# Side-chain substitutions in a nanobody designed against GreA

The target is transcription elongation factor GreA from Bacillota: MTQKLTQEGYDKLAEELEYLKTEGRKEAAENIKEARSHGDLSENSEYDEAMNDQGRLEARIAEIENILKNSEIISEGEVGIHIGSVVVLLDVDEDEEEEYVILGENESAPDRSYISAESPVGKQLIGKGVGDEVSVEAPGGLVNFKVTKIVK

The starting nanobody, numbered sequentially along its chain, is: QVKLEESGGGSVQTGGSLRLTCAASGRTFEIGYMGWFRQAPGKEREFVSGIRSSSGSTGYADSVKGRFTISRDNAKNTVDLQMNSLKPEDTAIYYCAAWGPDFFSTRARLVKYWGQGTQVTVSS

The two are predicted to dock like this:
């Protein structure tokens, strides 16, 4: 199955893969060696957990390798709006544009406008593309937005 | 359901300082951001500063950055704007503003709650 990634998404996975294959494997091997050195292996829960952690590490490595092998690089505009997107929304009635960051939980952007992906308007925006419209309820009435650009 | 009350406005000479306070009451758990807008004579209301209730993260308009400091007291549901090195162009009615937790915009028409406003006058 071909997975579609932005260049940035691809690069982040490649960076994680490199870390896991180098520092991750080294640390996992060291943890197993240390667990063996501290006791009898027949009832050593530290050893069992270290082995399980190594298994999870290798599974993650294999998963990332498969994703990258079967990936297709696409532009940010082709992905549709998602958490982390920066979008330009036109207030159709006022003919004014403003750039918004689409944030997930616990993210902060106080010096720029943002929309939580879990808000009613954020949920409408997820998956939308340029030209699509959404509405937000404001104290002065409905504000109709049109997506004019997806910057990233 | 949320009331915002400003205090601390007044007159001061160029280079002086003032501290504005905004107290929120009512359903204050609905507030995600508090901040300040200002409106000079003949101009539209413009964003000055804001602070996120949960994290304390702050933001400032370029025109006041370095001179104004916003701070909060969540126990009292108050937000202060310390205004230093005041200039005649800072003369305006200052309005406390509040937004919900899910949506922040520097555009005035998207502000959820407004205070009554307090006059700040900076003389030459």
């Amino acid at each position: 199955m071909t997975q579609k990634l932005t260049q940035e998404g691809y690069d982040k996975l490649a960076e994680e893969l490199e870390y896991l294959k180098t520092e991750g494997r080294k640390e996992a091997a060291e943890n197993i060696k240390e667990a063996r050195s501290h006791g009898d292996l027949s009832e050593n829960s530290e050893y069992d957990e270290a082995m399980n952690d190594q298994g999870r590490l290798e599974a993650r490595i294999a998963e990332i390798e498969n994703i990258l092998k079967n990936s297709e690089i696409i532009s940010e505009g082709e992905v549709g709006i998602h958490i982390g997107s920066v979008v330009v929304l036109l207030d159709v009635d006022e003919d004014e544009e403003e750039e918004y960051v689409i944030l997930g939980e616990n993210e902060s952007a106080p010096d720029r406008s943002y929309i939580s992906a879990e808000s009613p308007v954020g949920k409408q925006l997820i998956g939308k593309g340029v030209g699509d419209e959404v509405s937000v309820e404001a104290p002065g009435g409905l504000v109709n937005f049109k997506v004019t650009k997806i910057v990233k | 359901q949320v009331k915002l009350e400003e205090s601390g406005g007044g007159s001061v000479q160029t280079g002086g300082s003032l501290r504005l306070t905004c107290a929120a009451s009512g359903r204050t758990f609905e507030i995600g951001y508090m901040g300040w807008f200002r409106q000079a004579p003949g101009k539209e209301r413009e964003f000055v500063s804001g602070i996120r209730s949960s994290s304390g993260s702050t933001g400032y308009a370029d025109s006041v950055k370095g001179r104004f400091t916003i701070s909060r007291d969540n126990a009292k549901n108050t937000v202060d704007l310390q205004m230093n090195s005041l200039k005649p162009e800072d003369t305006a009615i200052y309005y406390c503003a509040a937004w919900g937790p899910d949506f922040f915009s520097t555009r005035a028409r998207l502000v959820k709650y407004w205070g009554q406003g307090t006059q700040v006058t900076v003389s030459s």

All structures and binding effects described here are computed rather than measured, so experiments might show otherwise.

## CDR3 and the target's acidic strands

The first mutant, S105->Q in the binder's CDR3, is predicted to reduce affinity relative to the starting design, which serves as the reference until a mutant improves on it. Serine hydrogen-bonds to target E98 and rests against target Y100, whereas the glutamine mutant cannot be placed on the target with confidence. Glutamine can also form hydrogen bonds, so its greater size is the likelier difficulty.

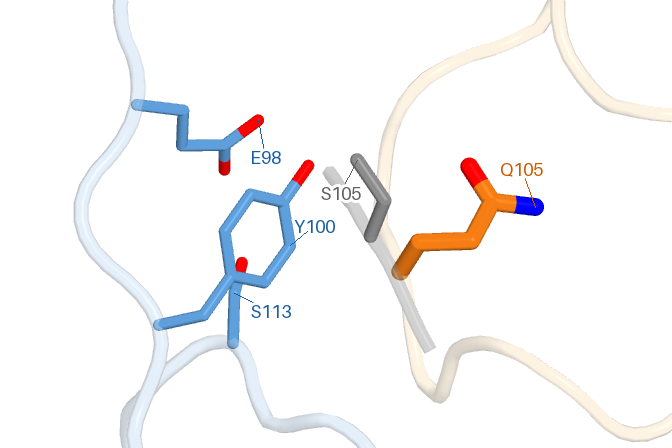
Binder S105->Q is shown with the old side chain in gray, the new one in orange, and target E98, Y100 and S113 in blue. In every panel, a dashed line is a polar contact in that particular model; some don't hold up in repeat predictions, and the text doesn't count them.

When R109->Y is introduced into the binder, the predicted complex is weaker. Arginine forms salt bridges with target D91 and E94 and lies against target E94 and V143, while tyrosine yields no reliable binding geometry. A rigid, neutral ring may suit this acidic region less well than a flexible, positive side chain.

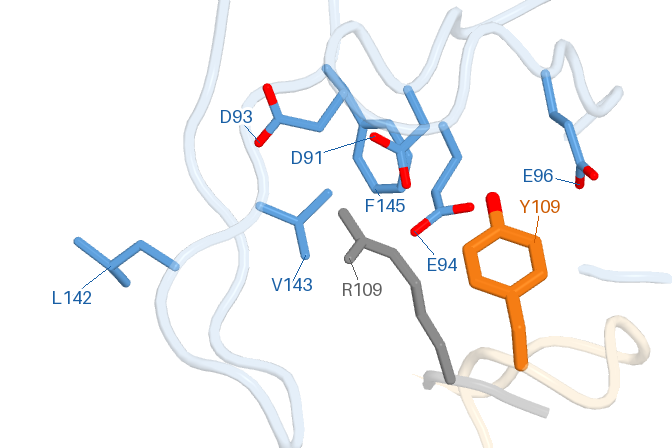
Binder R109->Y is shown among target residues including D91, E94 and V143.

The modeled complex suggests that the binder substitution P101->F loosens binding relative to the reference. The proline backbone hydrogen-bonds to target Y114, and with phenylalanine the binder's placement becomes uncertain. Because that bond does not require a particular side chain, the cost may come from losing proline's restraint on the loop or from the added bulk.

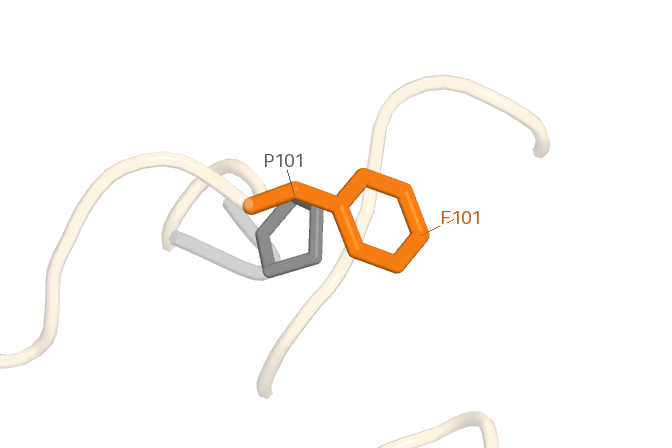
Binder P101->F is shown with no target residue near enough to be drawn.

K112->D probably leaves the binder holding the target just as tightly, according to the prediction. Lysine leans on target P139, which the shorter aspartate only grazes, and binder F103 gains contact with target V121. Reversing the charge seems to matter little beside an uncharged proline, and the substitution is not kept.

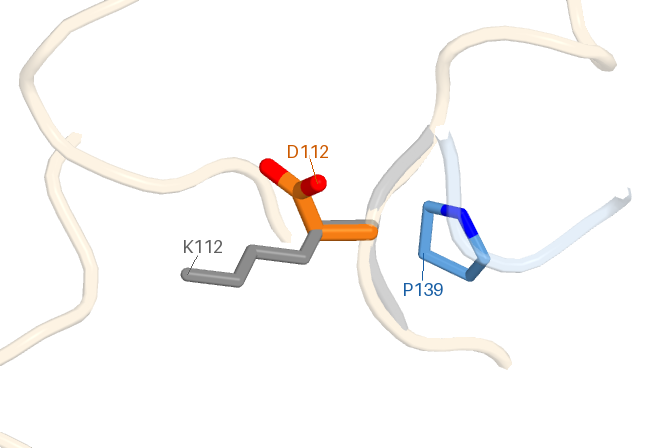
Binder K112->D is shown beside target P139, with the old binder superimposed on the new pose.

Introducing R107->Y into the binder is expected to leave binding intact. Arginine forms a salt bridge with target D91 and lies against target D91 and E98. Tyrosine instead hydrogen-bonds to D91, makes a backbone hydrogen bond to E98 and contacts target D91, E96 and F145, while binder L110 also meets F145. These contacts plausibly offset the lost salt bridge, but without a net gain the reference retains arginine.

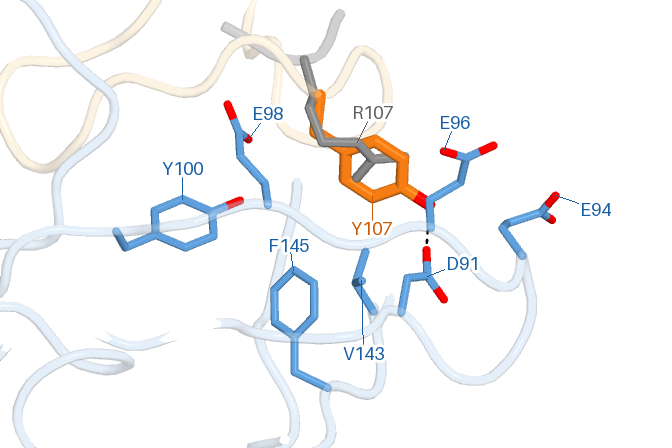
Binder R107->Y is shown among target residues including D91, E96, E98 and F145.

The binder substitution S105->R is computed to be an affinity-reducing change. Serine's contacts with target E98 and Y100 give way to a complex with no dependable arrangement. Although arginine could in principle pair with E98, the result suggests that a complementary charge cannot make up for excess bulk here.

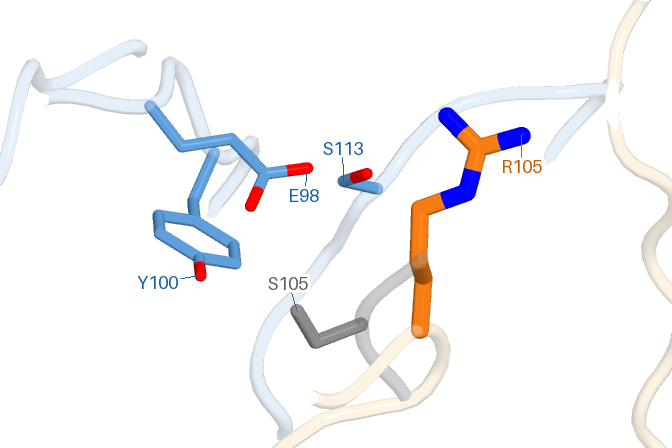
Binder S105->R is shown with target E98, Y100 and S113.

## The edge of CDR2

With G59->A in the binder's CDR2, the predicted complex is about as tight as before, and the reference stands. Glycine only brushes target D111, and alanine makes no persistent contact with the target. The added methyl group appears to lie outside the working interface.

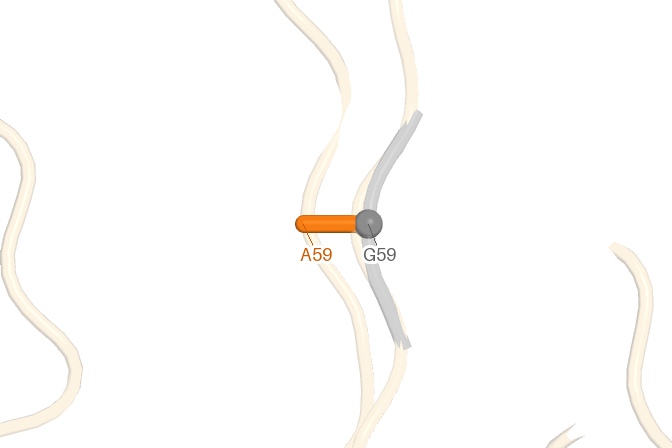
Binder G59->A is shown with the old binder superimposed on the new pose and no target residue close enough to draw.

Modeling suggests that G59->D, at the same binder position, also makes little difference to binding. Aspartate brings a negative charge close to target D111. Elsewhere, binder R109 gains a salt bridge with target D93 and binder L110 meets target F145, while binder Y33, F104 and K112 lose their packing against target Y114, R112 and P139, respectively. The gains and losses may cancel, and glycine stays.

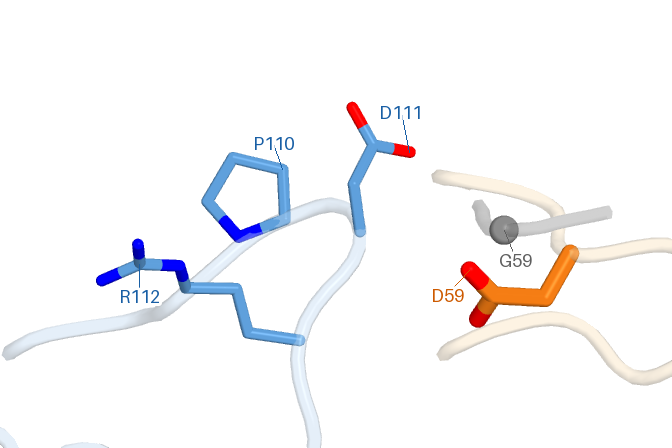
Binder G59->D is shown with target P110, D111 and R112.

## The target's nonpolar and aromatic surfaces

F103->M, in CDR3, is predicted to leave the binder holding the target far more tightly, and this mutant becomes the reference. Phenylalanine sits against target Y100 and I115, whereas methionine keeps I115 and reaches target V121. A flexible, unbranched side chain may follow this aliphatic surface better than a flat ring can.

The surrounding contacts shift as well, and may contribute. Binder Y33 and R52 gain hydrogen bonds to the backbone of target R112 and A109, respectively. At the same time, binder F104 loses contact with target R112, binder R109 loses its packing and salt bridge with target E94, and binder framework residue E44 approaches the like charge of E94.

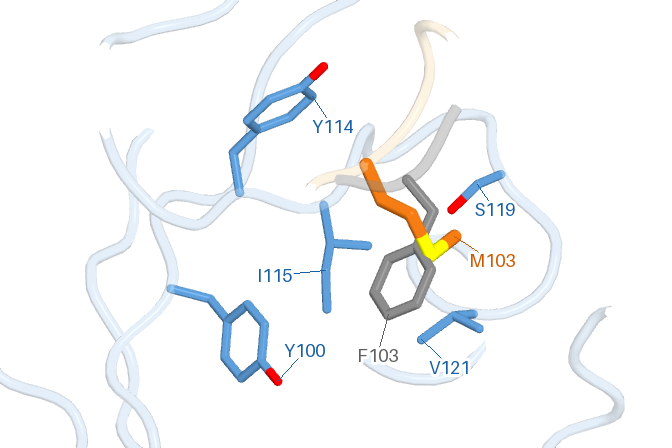
Binder F103->M is shown among target residues including Y100, I115 and V121.

Introducing L110->D into this new reference is expected to lower binding sharply. The binder's leucine rests on target F145, and the aspartate mutant has no trustworthy placement. The likely cause is the cost of pressing a charged group, which prefers water, against an aromatic surface.

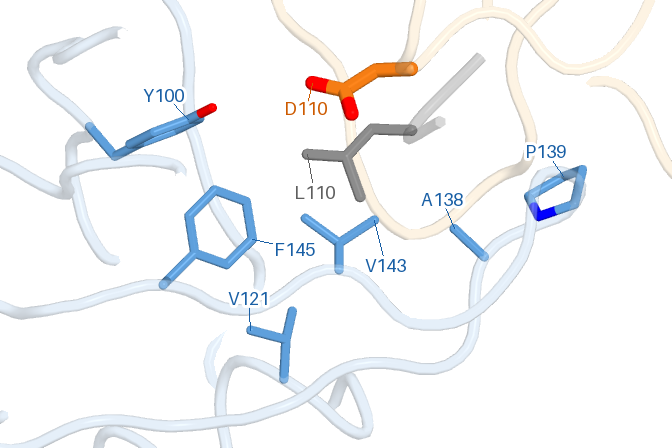
Binder L110->D is shown among target residues including Y100, V143 and F145.

The binder's CDR1 substitution Y33->A is predicted to be affinity-neutral and is not carried forward. Tyrosine hydrogen-bonds to the backbone of target P110 and R112 and lies against target Y114, while alanine holds no lasting contact. Binder R52 moves a hydrogen bond from the backbone of target A109 to that of target P110, and binder S55 loses its bond to target D111. Binder R107 gains a salt bridge with target E96 and binder R109 regains contact with target E94, which may compensate for the missing ring.

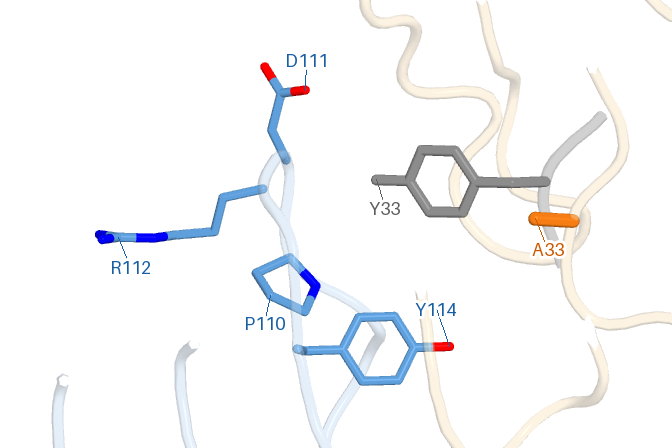
Binder Y33->A is shown with target P110, D111, R112 and Y114.

## CDR3 beside target E98 and Y100

When the binder carries S105->K, the computed complex is much weaker. In the current reference, serine hydrogen-bonds to target E98 and Y100 and sits against Y100, but lysine gives no convincing bound structure. As with arginine, a long positive side chain appears not to fit despite the nearby acid.

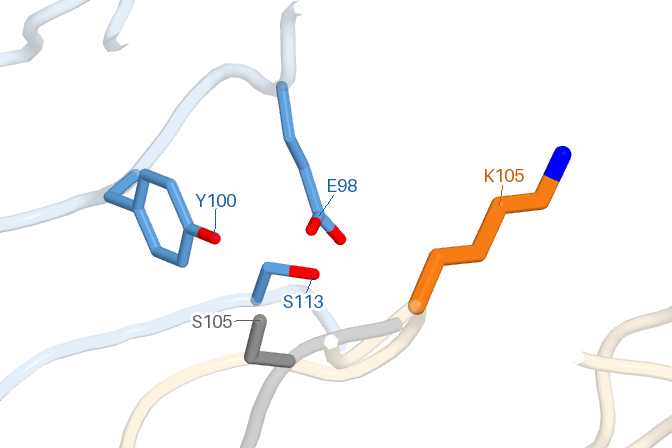
Binder S105->K is shown with target E98, Y100 and S113, with the mutant superimposed on the earlier design's pose.

The model suggests that S105->I greatly loosens binding relative to the reference. The binder's serine contacts with target E98 and Y100 are again replaced by an uncertain complex. Polar, charged and now hydrophobic replacements have all fared poorly, which points to their shared property of being larger than serine.

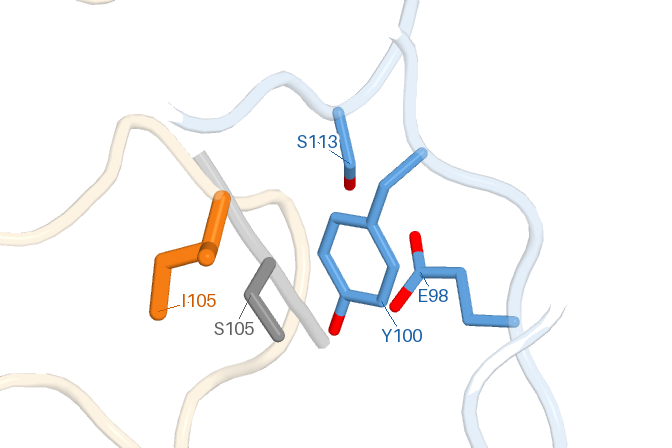
Binder S105->I is shown with target E98, Y100 and S113.

By prediction, T106->I probably leaves the binder attached less tightly. Threonine lies against target E98 and hydrogen-bonds to it through both side chain and backbone, whereas isoleucine makes only a backbone hydrogen bond to target S113. Binder Y33 and R52 also lose their bonds to the backbone of target R112 and A109, and gains elsewhere, such as a salt bridge from binder R107 to target E96, do not make up the difference. Since threonine and isoleucine are both branched near the backbone, the missing hydroxyl is a plausible cause.

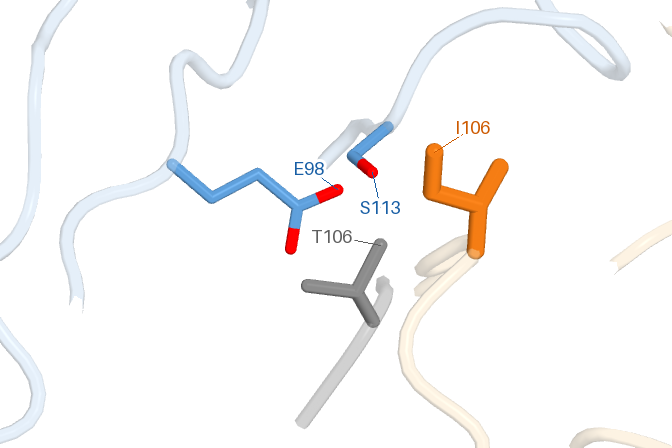
Binder T106->I is shown with target E98 and S113.

Introducing S105->G is predicted to raise binding, and this mutant, which retains M103, becomes the reference. The binder's glycine gives up serine's hydrogen bonds and only skims target E98, Y100 and S113. Binder L110 now settles against target Y100, while binder R109 loses its salt bridges with target D91 and D93. Serine's bonds thus appear dispensable, and removing the side chain may relieve crowding or let the loop bend more favorably, consistent with the results for every larger residue tried here.

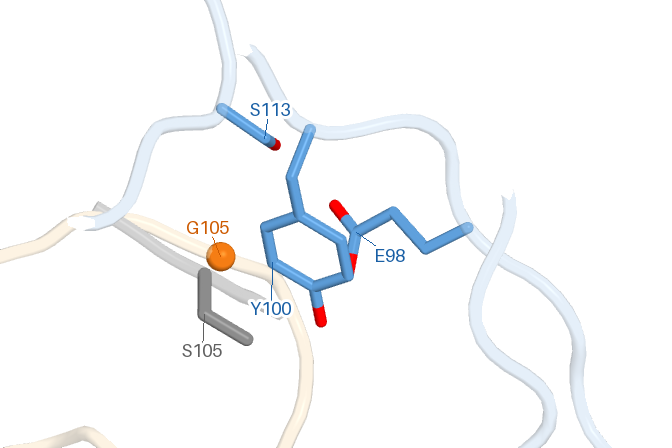
Binder S105->G is shown with target E98, Y100 and S113, with the old binder superimposed on the new pose.

## CDR2 and the target loop around D111

When R52->N is added to the binder, the modeled complex is tighter, and the substitution is kept. Arginine forms salt bridges with target E15 and D111, hydrogen-bonds to target S108 and the backbone of target A109, and lies along target A109, P110 and D111, but it also sits near the positive target K12. Asparagine hydrogen-bonds to D111 and to the backbone of A109 and P110. A short, neutral amide may satisfy this loop while avoiding repulsion from K12 and the cost of immobilizing a long side chain.

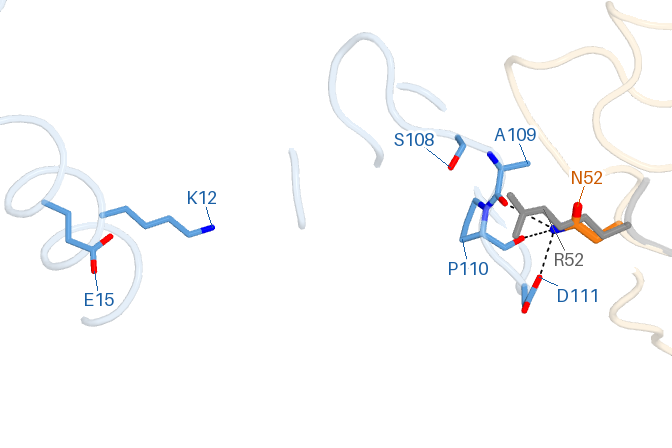
Binder R52->N is shown with target K12, E15, S108, A109, P110 and D111.

## The interface as a whole

The best design combines R52->N/F103->M/S105->G and is predicted, with a confidently modeled interface, to bind far better than the starting nanobody.

Its sequence is: QVKLEESGGGSVQTGGSLRLTCAASGRTFEIGYMGWFRQAPGKEREFVSGINSSSGSTGYADSVKGRFTISRDNAKNTVDLQMNSLKPEDTAIYYCAAWGPDMFGTRARLVKYWGQGTQVTVSS

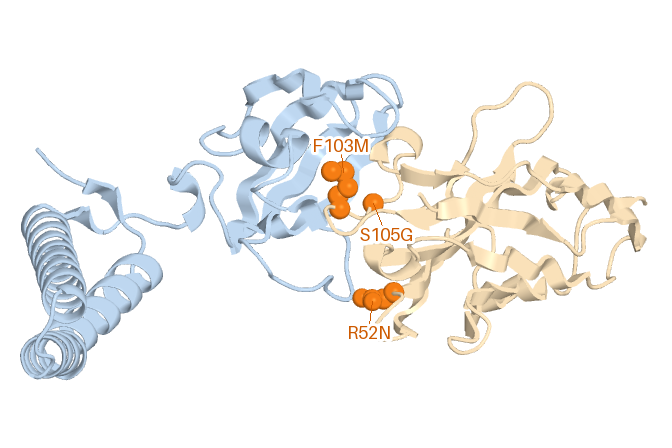
The final complex is shown with the target in pale blue, the binder in pale orange, and the side chains that differ from the start as orange spheres.

The predictions favor a binder whose CDR3 carries most of the interface, with P101, D102 and F104 making backbone hydrogen bonds to target Y114 and S116. Around this core they favor flexible, hydrophobic methionine at binder position 103 against target I115, V121 and P139, glycine at 105, hydroxyl-bearing threonine at 106 for target E98, and nonpolar leucine at 110 against target Y100. Arginine is preferred to tyrosine at binder position 109, although it finally engages target G140, L142 and V143 rather than its original acidic partners. In CDR2, the compact amide of asparagine at 52 suits the target loop around D111.

Binder positions 33, 59, 107 and 112 tolerate the substitutions tried but gain nothing from them. The predictions argue against aromatic replacements at binder positions 101 and 109 and isoleucine at 106, and most strongly against a negative charge at 110 or a bulky side chain at 105.